Mutating an antibody Fv against a PIN domain protein

The surface this antibody covers is mostly helical, with a run of acidic side chains next to a hydrophobic patch of tyrosine, leucine and valine. It belongs to a predicted nucleic acid-binding protein from Bacillota that contains a PIN domain. Every structure and binding verdict here comes from computation, not from experiment.

Target sequence: MKVLIDTNVVIDYLADRMPFADHAEQLLELCDQGTITGIITTNAITDIYYVVRKVAGKEKTLESLRTLCSVLEIADVGKSDVLGAMELDIPDFEDALVAQCAKKVKAECIVTRNTSDFKSSPVPAKEPAALLKQLA

Starting Fv: VH: EVQLVQSGAEVKKPGSSVKVSCKASGGTFSDYSISWVRQAPGQGLEWMGVIDLSDGSTDYAQKFQGRVTITADESTSTAYMELSSLRSEDTAVYYCARSLSYTSPSILHYWGQGTLVTVSS VL: NFMLTQPHSVSESPGKTVTISCTRSSGTILFKSVQWYQQRPGSAPTTVIYRGKYRPSGVPDRFSGSIDSSSNSASLTISGLKTEDEADYYCQSYDASQRVGVFGGGTKLTVL

Computed backbone of the complex, before any changes:
């Protein structure tokens, strides 16, 4: 099962945002075990860097990112993805880019807290808790 | 104040079943999960299963799948663990534990006093 | 599918510092919560650390937890060791694929 993980789900774990951090941890564990294939976009890495960098030094931040790349696959984001996202009926452009990349990589769903933001997405969105219950 | 009060010790014969109760007080019952953990004499802790009190869903360790049933009664704030087809190896102290929240079922925050179940012929 | 490995026993003198290790056999520990439970003889376990570093209310600040990604381990550190700290200590994490909690084998702490 291949899923695209919204950057905020990873950040929920790293920033300890309760109650969401617990669901994010379980998803990351499933990805680490190979039970599901978790994918984030290349541009998500910069957001994650700055969240971790607020509480850790550069060296520890890069170590965390290297470990994250061993757990998750990274999807490229190129010009065609940007142009494809412009054609989606999704108000927030960052969300449109996530949806476009999810379509490109043939993800079965987008994992996000904000499923309403993806109502018109070509790839269905699910909350972390709902996906975890489905995989039970 | 959070309290988990378990039913008393039991002596059972092989092949029978046991049902241990765990009455939870403090907080809103449905905000949590209740896990069951056992400990054989002189041995470590072994996780058996969990019930999510927000929706009644359960998860069981593979070793106990088919023999364990975890239920809850919100009106009495009580969770139950029933273990069937008892063997001498099931002799242990059985603990209930309440999670930090229903979203963190694996983080056991408060523990019951334990219930000794002895299985002997 | 992973195991958590702890030393069978550790000992140290009152007033000193002890560290109990918990090593994960596969997958990374870095993004995983690790709980620590204390069990005094004849008593139920009590939670002393959750999510790697947080203390429940009432747990003294001389108990601390940490994660080390390079050794793929969690550690429980007890400073200012007291005779009342003599207990068995268990680490625990969650296996999401099997939907089960996983305990370490336990460590007997002796305070001499």
């Amino acid at each position: 099962m291949k899923v695209l993980i919204d950057t905020n789900v990873v950040i929920d774990y790293l920033a300890d945002r309760m109650p969401f951090a617990d669901h994010a941890e379980q998803l990351l564990e499933l990805c680490d075990q190979g039970t599901i294939t978790g994918i984030i976009t290349t541009n998500a890495i910069t957001d994650i860097y700055y969240v971790v960098r607020k509480v850790a030094g550069k060296e520890k931040t890069l170590e965390s990112l290297r470990t994250l790349c061993s757990v998750l696959e990274i999807a490229d984001v190129g010009k065609s993805d940007v142009l494809g996202a412009m054609e989606l009926d999704i108000p927030d452009f960052e969300d449109a880019l996530v949806a476009q990349c999810a379509k490109k990589v043939k993800a079965e769903c987008i994992v996000t807290r904000n499923t309403s933001d993806f109502k018109s997405s070509p790839v269905p969105a699910k909350e972390p808790a709902a996906l975890l219950k489905q995989l039970a | 104040e959070v309290q988990l009060v378990q039913s008393g010790a039991e002596v059972k014969k092989p092949g029978s079943s046991v049902k241990v109760s765990c009455k939870a007080s403090g907080g809103t019952f449905s905000d949590y999960s209740i896990s069951w953990v056992r400990q054989a004499p002189g041995q470590g802790l072994e996780w058996m299963g969990v019930i999510d009190l927000s929706d009644g869903s359960t998860d069981y360790a593979q070793k106990f799948q088919g023999r364990v049933t975890i239920t809850a009664d919100e009106s009495t704030s009580t969770a139950y663990m029933e273990l069937s087809s008892l063997r001498s190896e099931d002799t242990a102290v059985y603990y209930c534990a309440r999670s930090l929240s229903y979203t963190s079922p694996s983080i056991l925050h408060y523990w019951g006093q334990g219930t000794l179940v002895t299985v002997s012929s | 599918n992973f195991m958590l490995t702890q030393p069978h026993s550790v000992s140290e003198s009152p007033g000193k510092t002890v560290t109990i290790s918990c090593t994960r056999s596969s997958g990374t520990i870095l993004f995983k919560s690790v709980q620590w439970y204390q069990q005094r003889p004849g008593s139920a376990p009590t939670t002393v650390i959750y999510r790697g570093k947080y203390r429940p209310s009432g747990v003294p600040d001389r108990f601390s937890g940490s994660i080390d990604s390079s050794s793929n381990s969690a550690s429980l550190t007890i400073s200012g060791l007291k005779t009342e700290d003599e207990a068995d200590y268990y680490c625990q994490s969650y296996d999401a694929s099997q939907r089960v909690g996983v305990f370490g084998g336990g460590t007997k702490l002796t305070v001499l």

Antibody residues carry H: or L: for the heavy or light chain, and target residues have no prefix. Numbering runs sequentially along each chain.

At the start, CDR-L1 lays L:F31 against Y13, L14, L28, T67 and L68, with L:L30 beside it on S64 and T67. CDR-L2 reaches D16 and D22, CDR-L3 lies along Q26 to Q33, and CDR-H3 touches D22 and H23. Each candidate is built on the best design so far and compared with it.

The first candidate, L:T28H in CDR-L1, is expected to enhance affinity greatly. Threonine rests on T67 and has a backbone hydrogen bond to D32. Histidine keeps both, adds side-chain hydrogen bonds to D32 and S70, and lies against D32 and V71. A ring that can both pack and hydrogen bond probably suits this border between acidic and hydrophobic surface. The mutation is kept.

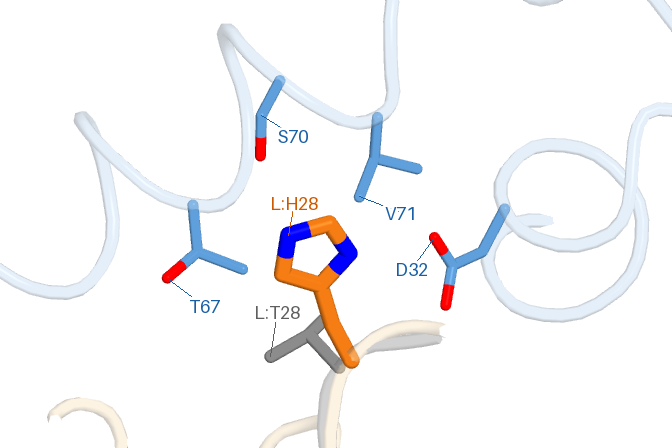
L:T28H near D32, T67, S70 and V71, with the old side chain gray, the new one orange and target residues blue. The close-ups each come from a single predicted structure, whose polar contacts are dashed; some don't hold up in repeat predictions, and the text doesn't count them.

With H:S106R in CDR-H3 and L:K32H in CDR-L1, predicted binding is stronger. The serine has no lasting contact, whereas arginine forms salt bridges with E25 and E29, a natural match for an acidic helix. L:K32, by now only grazing E25, becomes a histidine that leans on E29 and hydrogen bonds to D32. L:S97 loses its bonds to Q33. This comparison cannot divide the credit, and both mutations carry forward.

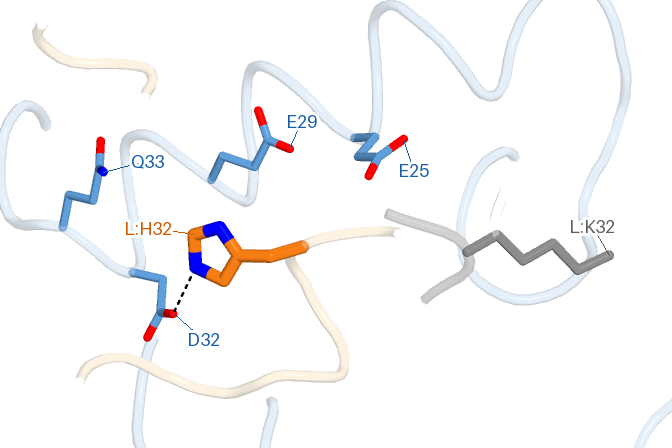
L:K32H with E25, E29, D32 and Q33, the old binder laid onto the new pose.

Combining H:R106S, L:H28V and L:L30F is expected to reduce affinity. The arginine's salt bridges disappear, and valine gives up the side-chain hydrogen bond to D32 and the contact with T67. Phenylalanine keeps the leucine's partners and adds packing against Y13. The lost polar contacts are a plausible cause, but no single mutation is isolated, and none is kept.

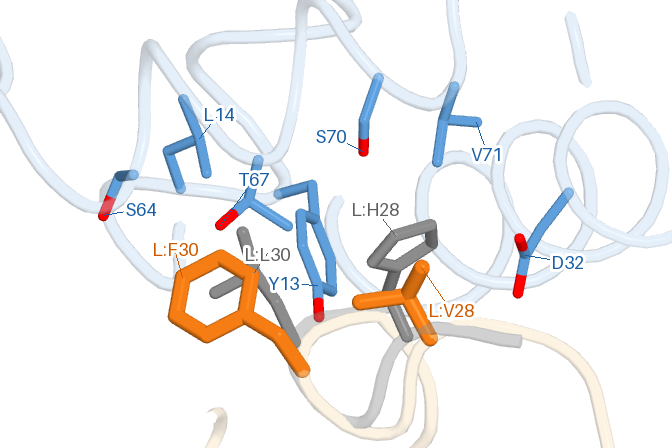
L:L30F and L:H28V with Y13, L14, D32, S64, T67 and V71.

H:T103L in CDR-H3 together with L:F31W makes predicted binding much weaker. Beforehand, the threonine touches H23 and the phenylalanine nestles among Y13, L28, L68 and V71. Tryptophan may be too bulky there, but the candidate cannot be placed reliably on the target, so that remains a guess.

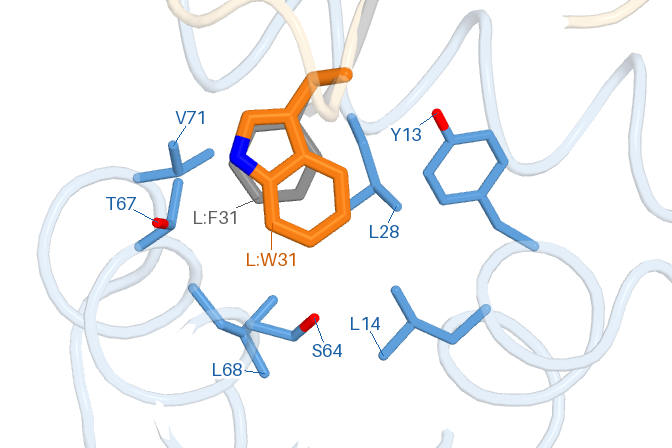
L:F31W with Y13, L14, L28, T67, L68 and V71.

L:H28K alone is expected to reduce affinity. Lysine retains the backbone bond to D32 and still touches V71, but loses the side-chain hydrogen bond and the T67 contact. Elsewhere, salt bridges rearrange and hydrogen bonds to D22 and Y13 drop out. A flexible positive charge seems a poor substitute for the histidine ring, even beside an aspartate.

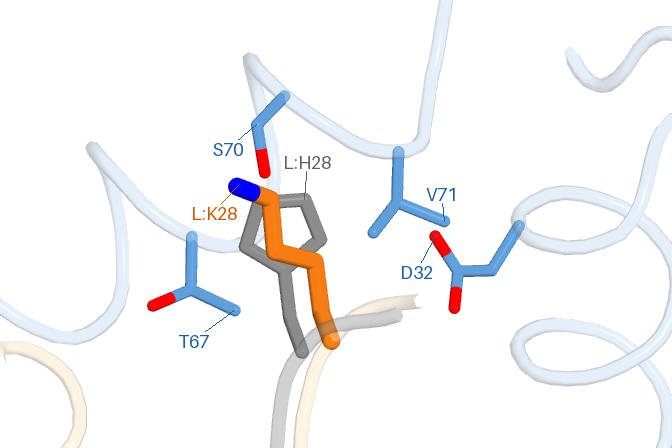
L:H28K with D32, T67, S70 and V71.

For H:R106Q with the CDR-L3 mutations L:Y94N and L:R99E, predicted binding is far weaker. H:R106 had bridged to E25 and E29, L:Y94 had brushed E29, and L:R99 had rested on A136. No trustworthy pose emerges to show new contacts. Removing arginines and adding a glutamate plausibly works against such an acidic surface.

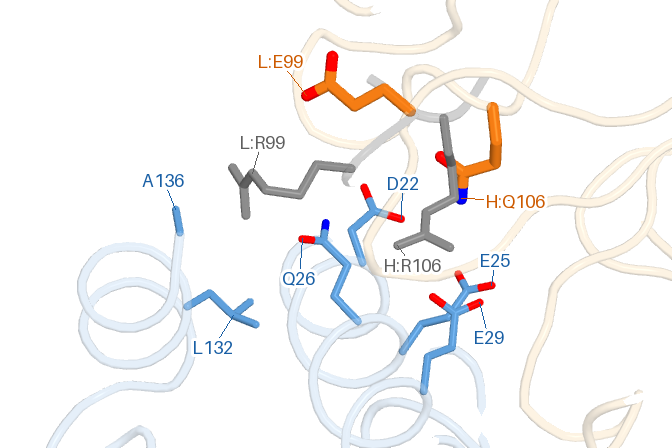
H:R106Q and L:R99E with D22, E25, Q26, E29, L132 and A136.

A candidate carrying H:T103N and H:H109A in CDR-H3 and L:K53S in CDR-L2 is expected to enhance affinity. Position H:103 moves its contact from H23 to P19, H:109 has no steady contact before or after, and L:53 gives up a marginal touch on D16. These small changes do not really explain the gain. All three mutations join the best design so far.

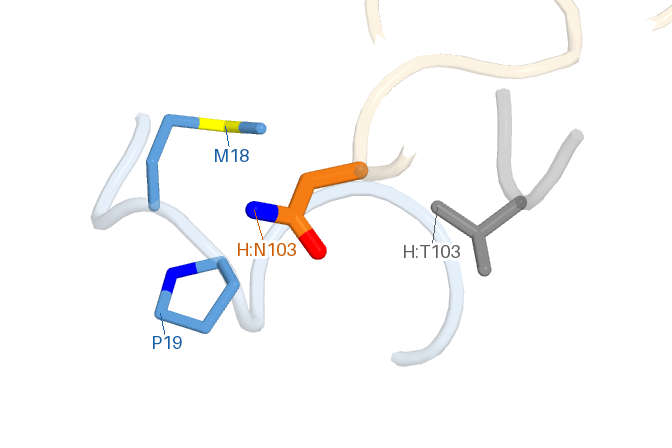
H:T103N with M18 and P19, the old binder laid onto the new pose.

Predicted binding is weaker with H:T28I in CDR-H1, L:L30F and L:S97A in CDR-L3. Neither residue at H:28 engages the target, phenylalanine meets the same partners as leucine, and alanine picks up a backbone bond to Q33. H:R106 loses its salt bridge to E29, but H:D55 gains one to K133, so the contacts give no clear cause.

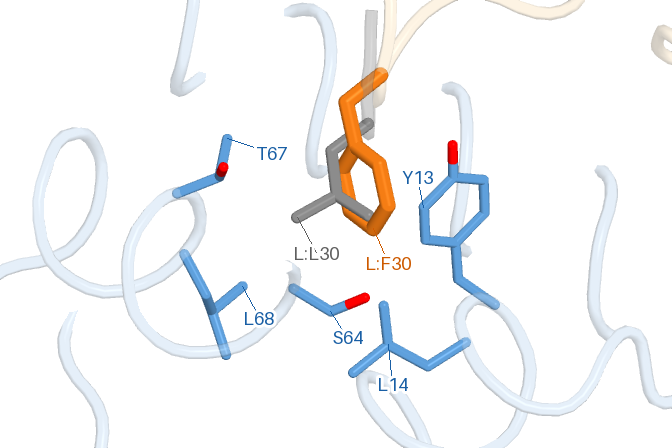
L:L30F with Y13, L14, S64, T67 and L68.

Pairing the reversion H:A109H with L:H32Q is expected to reduce affinity sharply. H:109 still makes no steady contact. Glutamine trades the histidine's packing on E29 and bond to D32 for hydrogen bonds to E29 and Y13, while H:R106 loses its bridge to E29. Glutamine may be competing with the arginine, though the reversion could also matter.

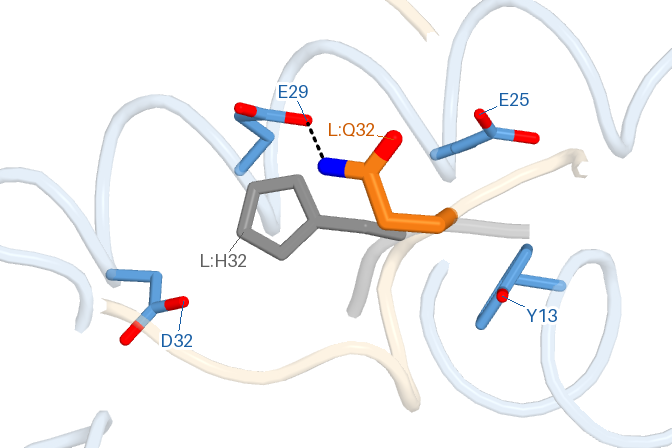
L:H32Q with Y13, E25, E29 and D32.

H:R106S plus L:L30F gives much weaker predicted binding. By this point the arginine bridges D22, E25 and E29 and lies against Q26, and serine replaces none of that. Phenylalanine finds no new partner. Hydrogen bonds gained elsewhere, to D22, H23 and E29, apparently fail to compensate.

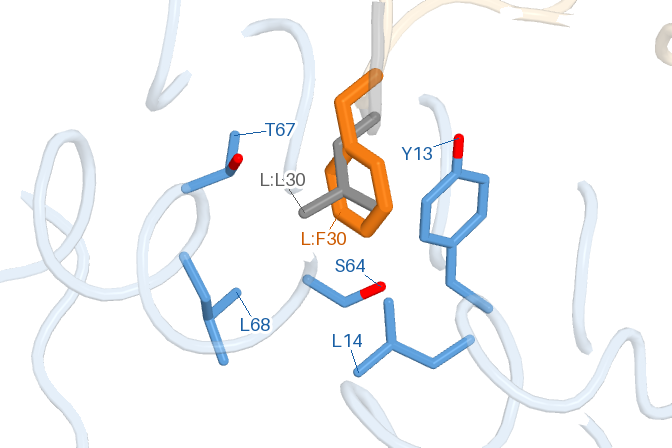
L:L30F beside Y13, L14, S64, T67 and L68.

On its own, L:S97A leaves predicted binding about the same. Serine and alanine both just skim Q33, so the hydroxyl seems to contribute little here. The best design so far keeps its serine.

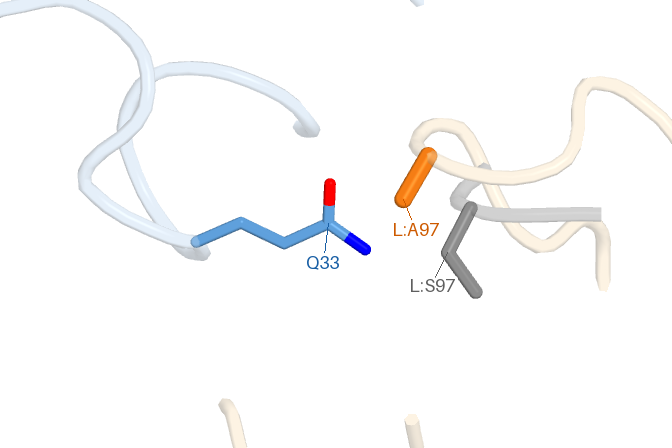
L:S97A with Q33.

L:L30F as a single mutation is expected to reduce affinity by a wide margin. The ring sits on L14, S64 and T67 as leucine does, with the same backbone bond to Y13, and the only loss is the packing of L:H28 against D32. That hardly explains so large a drop, though a rigid ring may fit awkwardly in this arrangement of the loop.

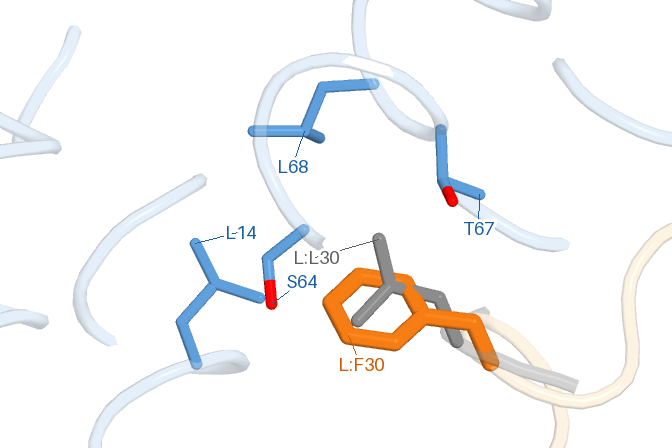
L:L30F with L14, S64, T67 and L68.

When H:R106S is made alone, predicted binding is weaker. The salt bridges to D22, E25 and E29 vanish along with the Q26 contact, although H:S104 regains a hydrogen bond to D22. This isolates the arginine's value, which probably comes from having both the reach and the charge to engage the acidic cluster.

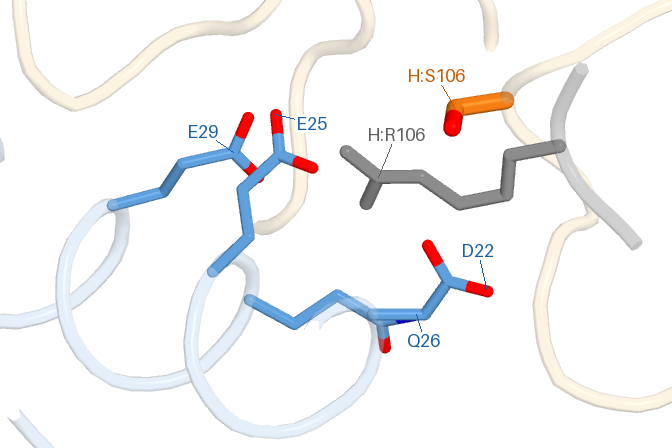
H:R106S with D22, E25, Q26 and E29.

L:L30F together with L:F31N is expected to enhance affinity. The pose shifts, and L:F30 leaves the leucine's site to lie against Y13, E25, L28, E29, D32 and V71, taking over much of the patch that L:F31 held. L:N31 hydrogen bonds to Y13, and H:D52, H:D55 and H:S57 in CDR-H2 engage K133, while L:H28 loses its side-chain bond to D32. Since L:L30F alone fares badly, the smaller neighbor probably frees the patch for the new ring. Both mutations are kept.

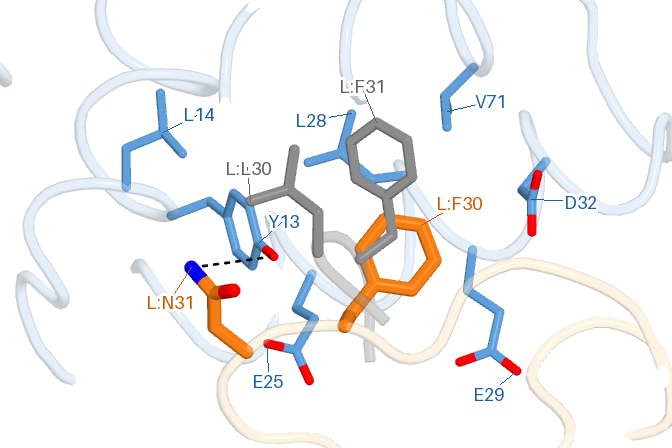
L:L30F and L:F31N with Y13, L14, E25, L28, E29, D32 and V71.

With L:F30M and L:Y94H, predicted binding is far weaker. The phenylalanine had covered the hydrophobic patch, while the tyrosine had only glancing contact with Q26 and E29. Losing the L:F30 ring is the likelier cause, but there is no dependable pose and the mutations are not separated.

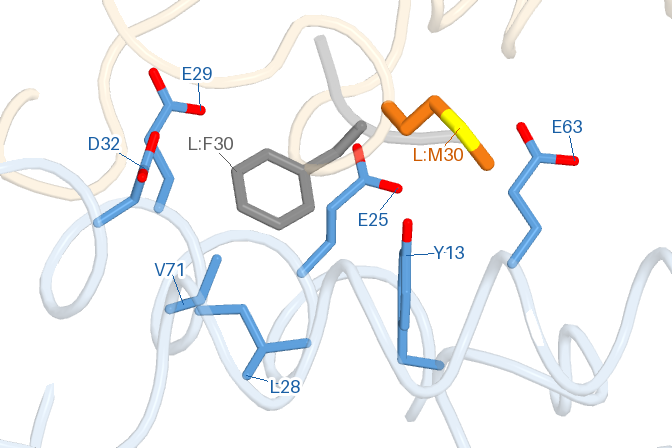
L:F30M with Y13, E25, L28, E29, D32 and V71, the variant laid onto the earlier design's pose.

L:S33R in CDR-L1 is expected to reduce affinity greatly. Arginine keeps the serine's backbone bond to E25 and adds salt bridges to E25 and E29. However, H:R106 loses its bridge to D22, and H:D52 and H:S57 let go of K133. Another arginine may crowd acids that already have partners and disturb the heavy chain's fit. The serine stays.

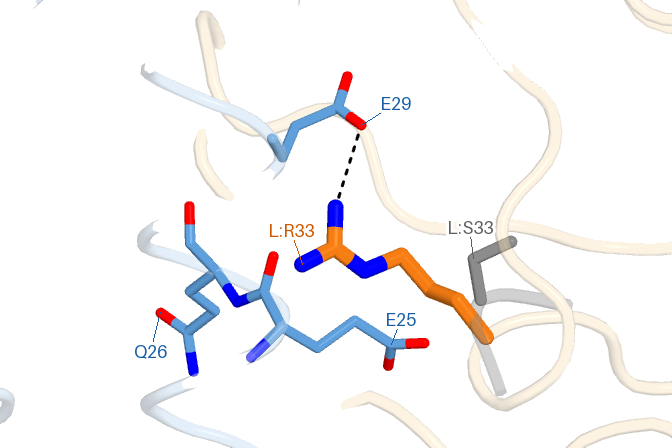
L:S33R with E25, Q26 and E29.

The best design overall is the candidate that pairs L:L30F with L:F31N, which also carries L:T28H, L:K32H, L:K53S, H:T103N, H:S106R and H:H109A. Its predicted binding is much stronger than that of the starting Fv, and its interface is modelled with confidence.

Final Fv: VH: EVQLVQSGAEVKKPGSSVKVSCKASGGTFSDYSISWVRQAPGQGLEWMGVIDLSDGSTDYAQKFQGRVTITADESTSTAYMELSSLRSEDTAVYYCARSLSYNSPRILAYWGQGTLVTVSS VL: NFMLTQPHSVSESPGKTVTISCTRSSGHIFNHSVQWYQQRPGSAPTTVIYRGSYRPSGVPDRFSGSIDSSSNSASLTISGLKTEDEADYYCQSYDASQRVGVFGGGTKLTVL

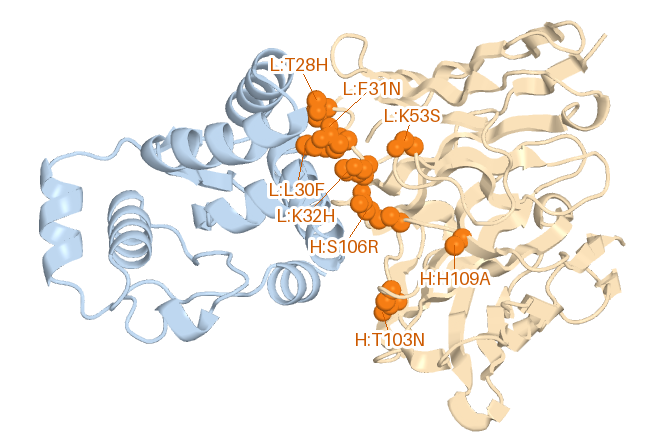
The final complex, with the target pale blue, the binder pale orange and side chains that differ from the start as orange spheres.

For this target, the predictions favor a single CDR-L1 phenylalanine on the patch around Y13, L28 and V71, best placed at L:30 with a small, polar asparagine at L:31. They favor histidine at L:28 beside D32 and T67, and arginine at H:106 facing D22 and E25. Histidine at L:32 and serine at L:33 hold E25 through backbone bonds, though that histidine is never tested alone. Around this core, the final model matches charges, with L:R51 at D16, L:R24 at E29 and the CDR-H2 aspartates at K133.

The predictions disfavor phenylalanines at both L:30 and L:31, lysine at L:28, removing the H:106 arginine and adding one at L:33. Even on an acidic surface, they reward positive charge only where it fits, and they favor choosing neighboring loop residues together.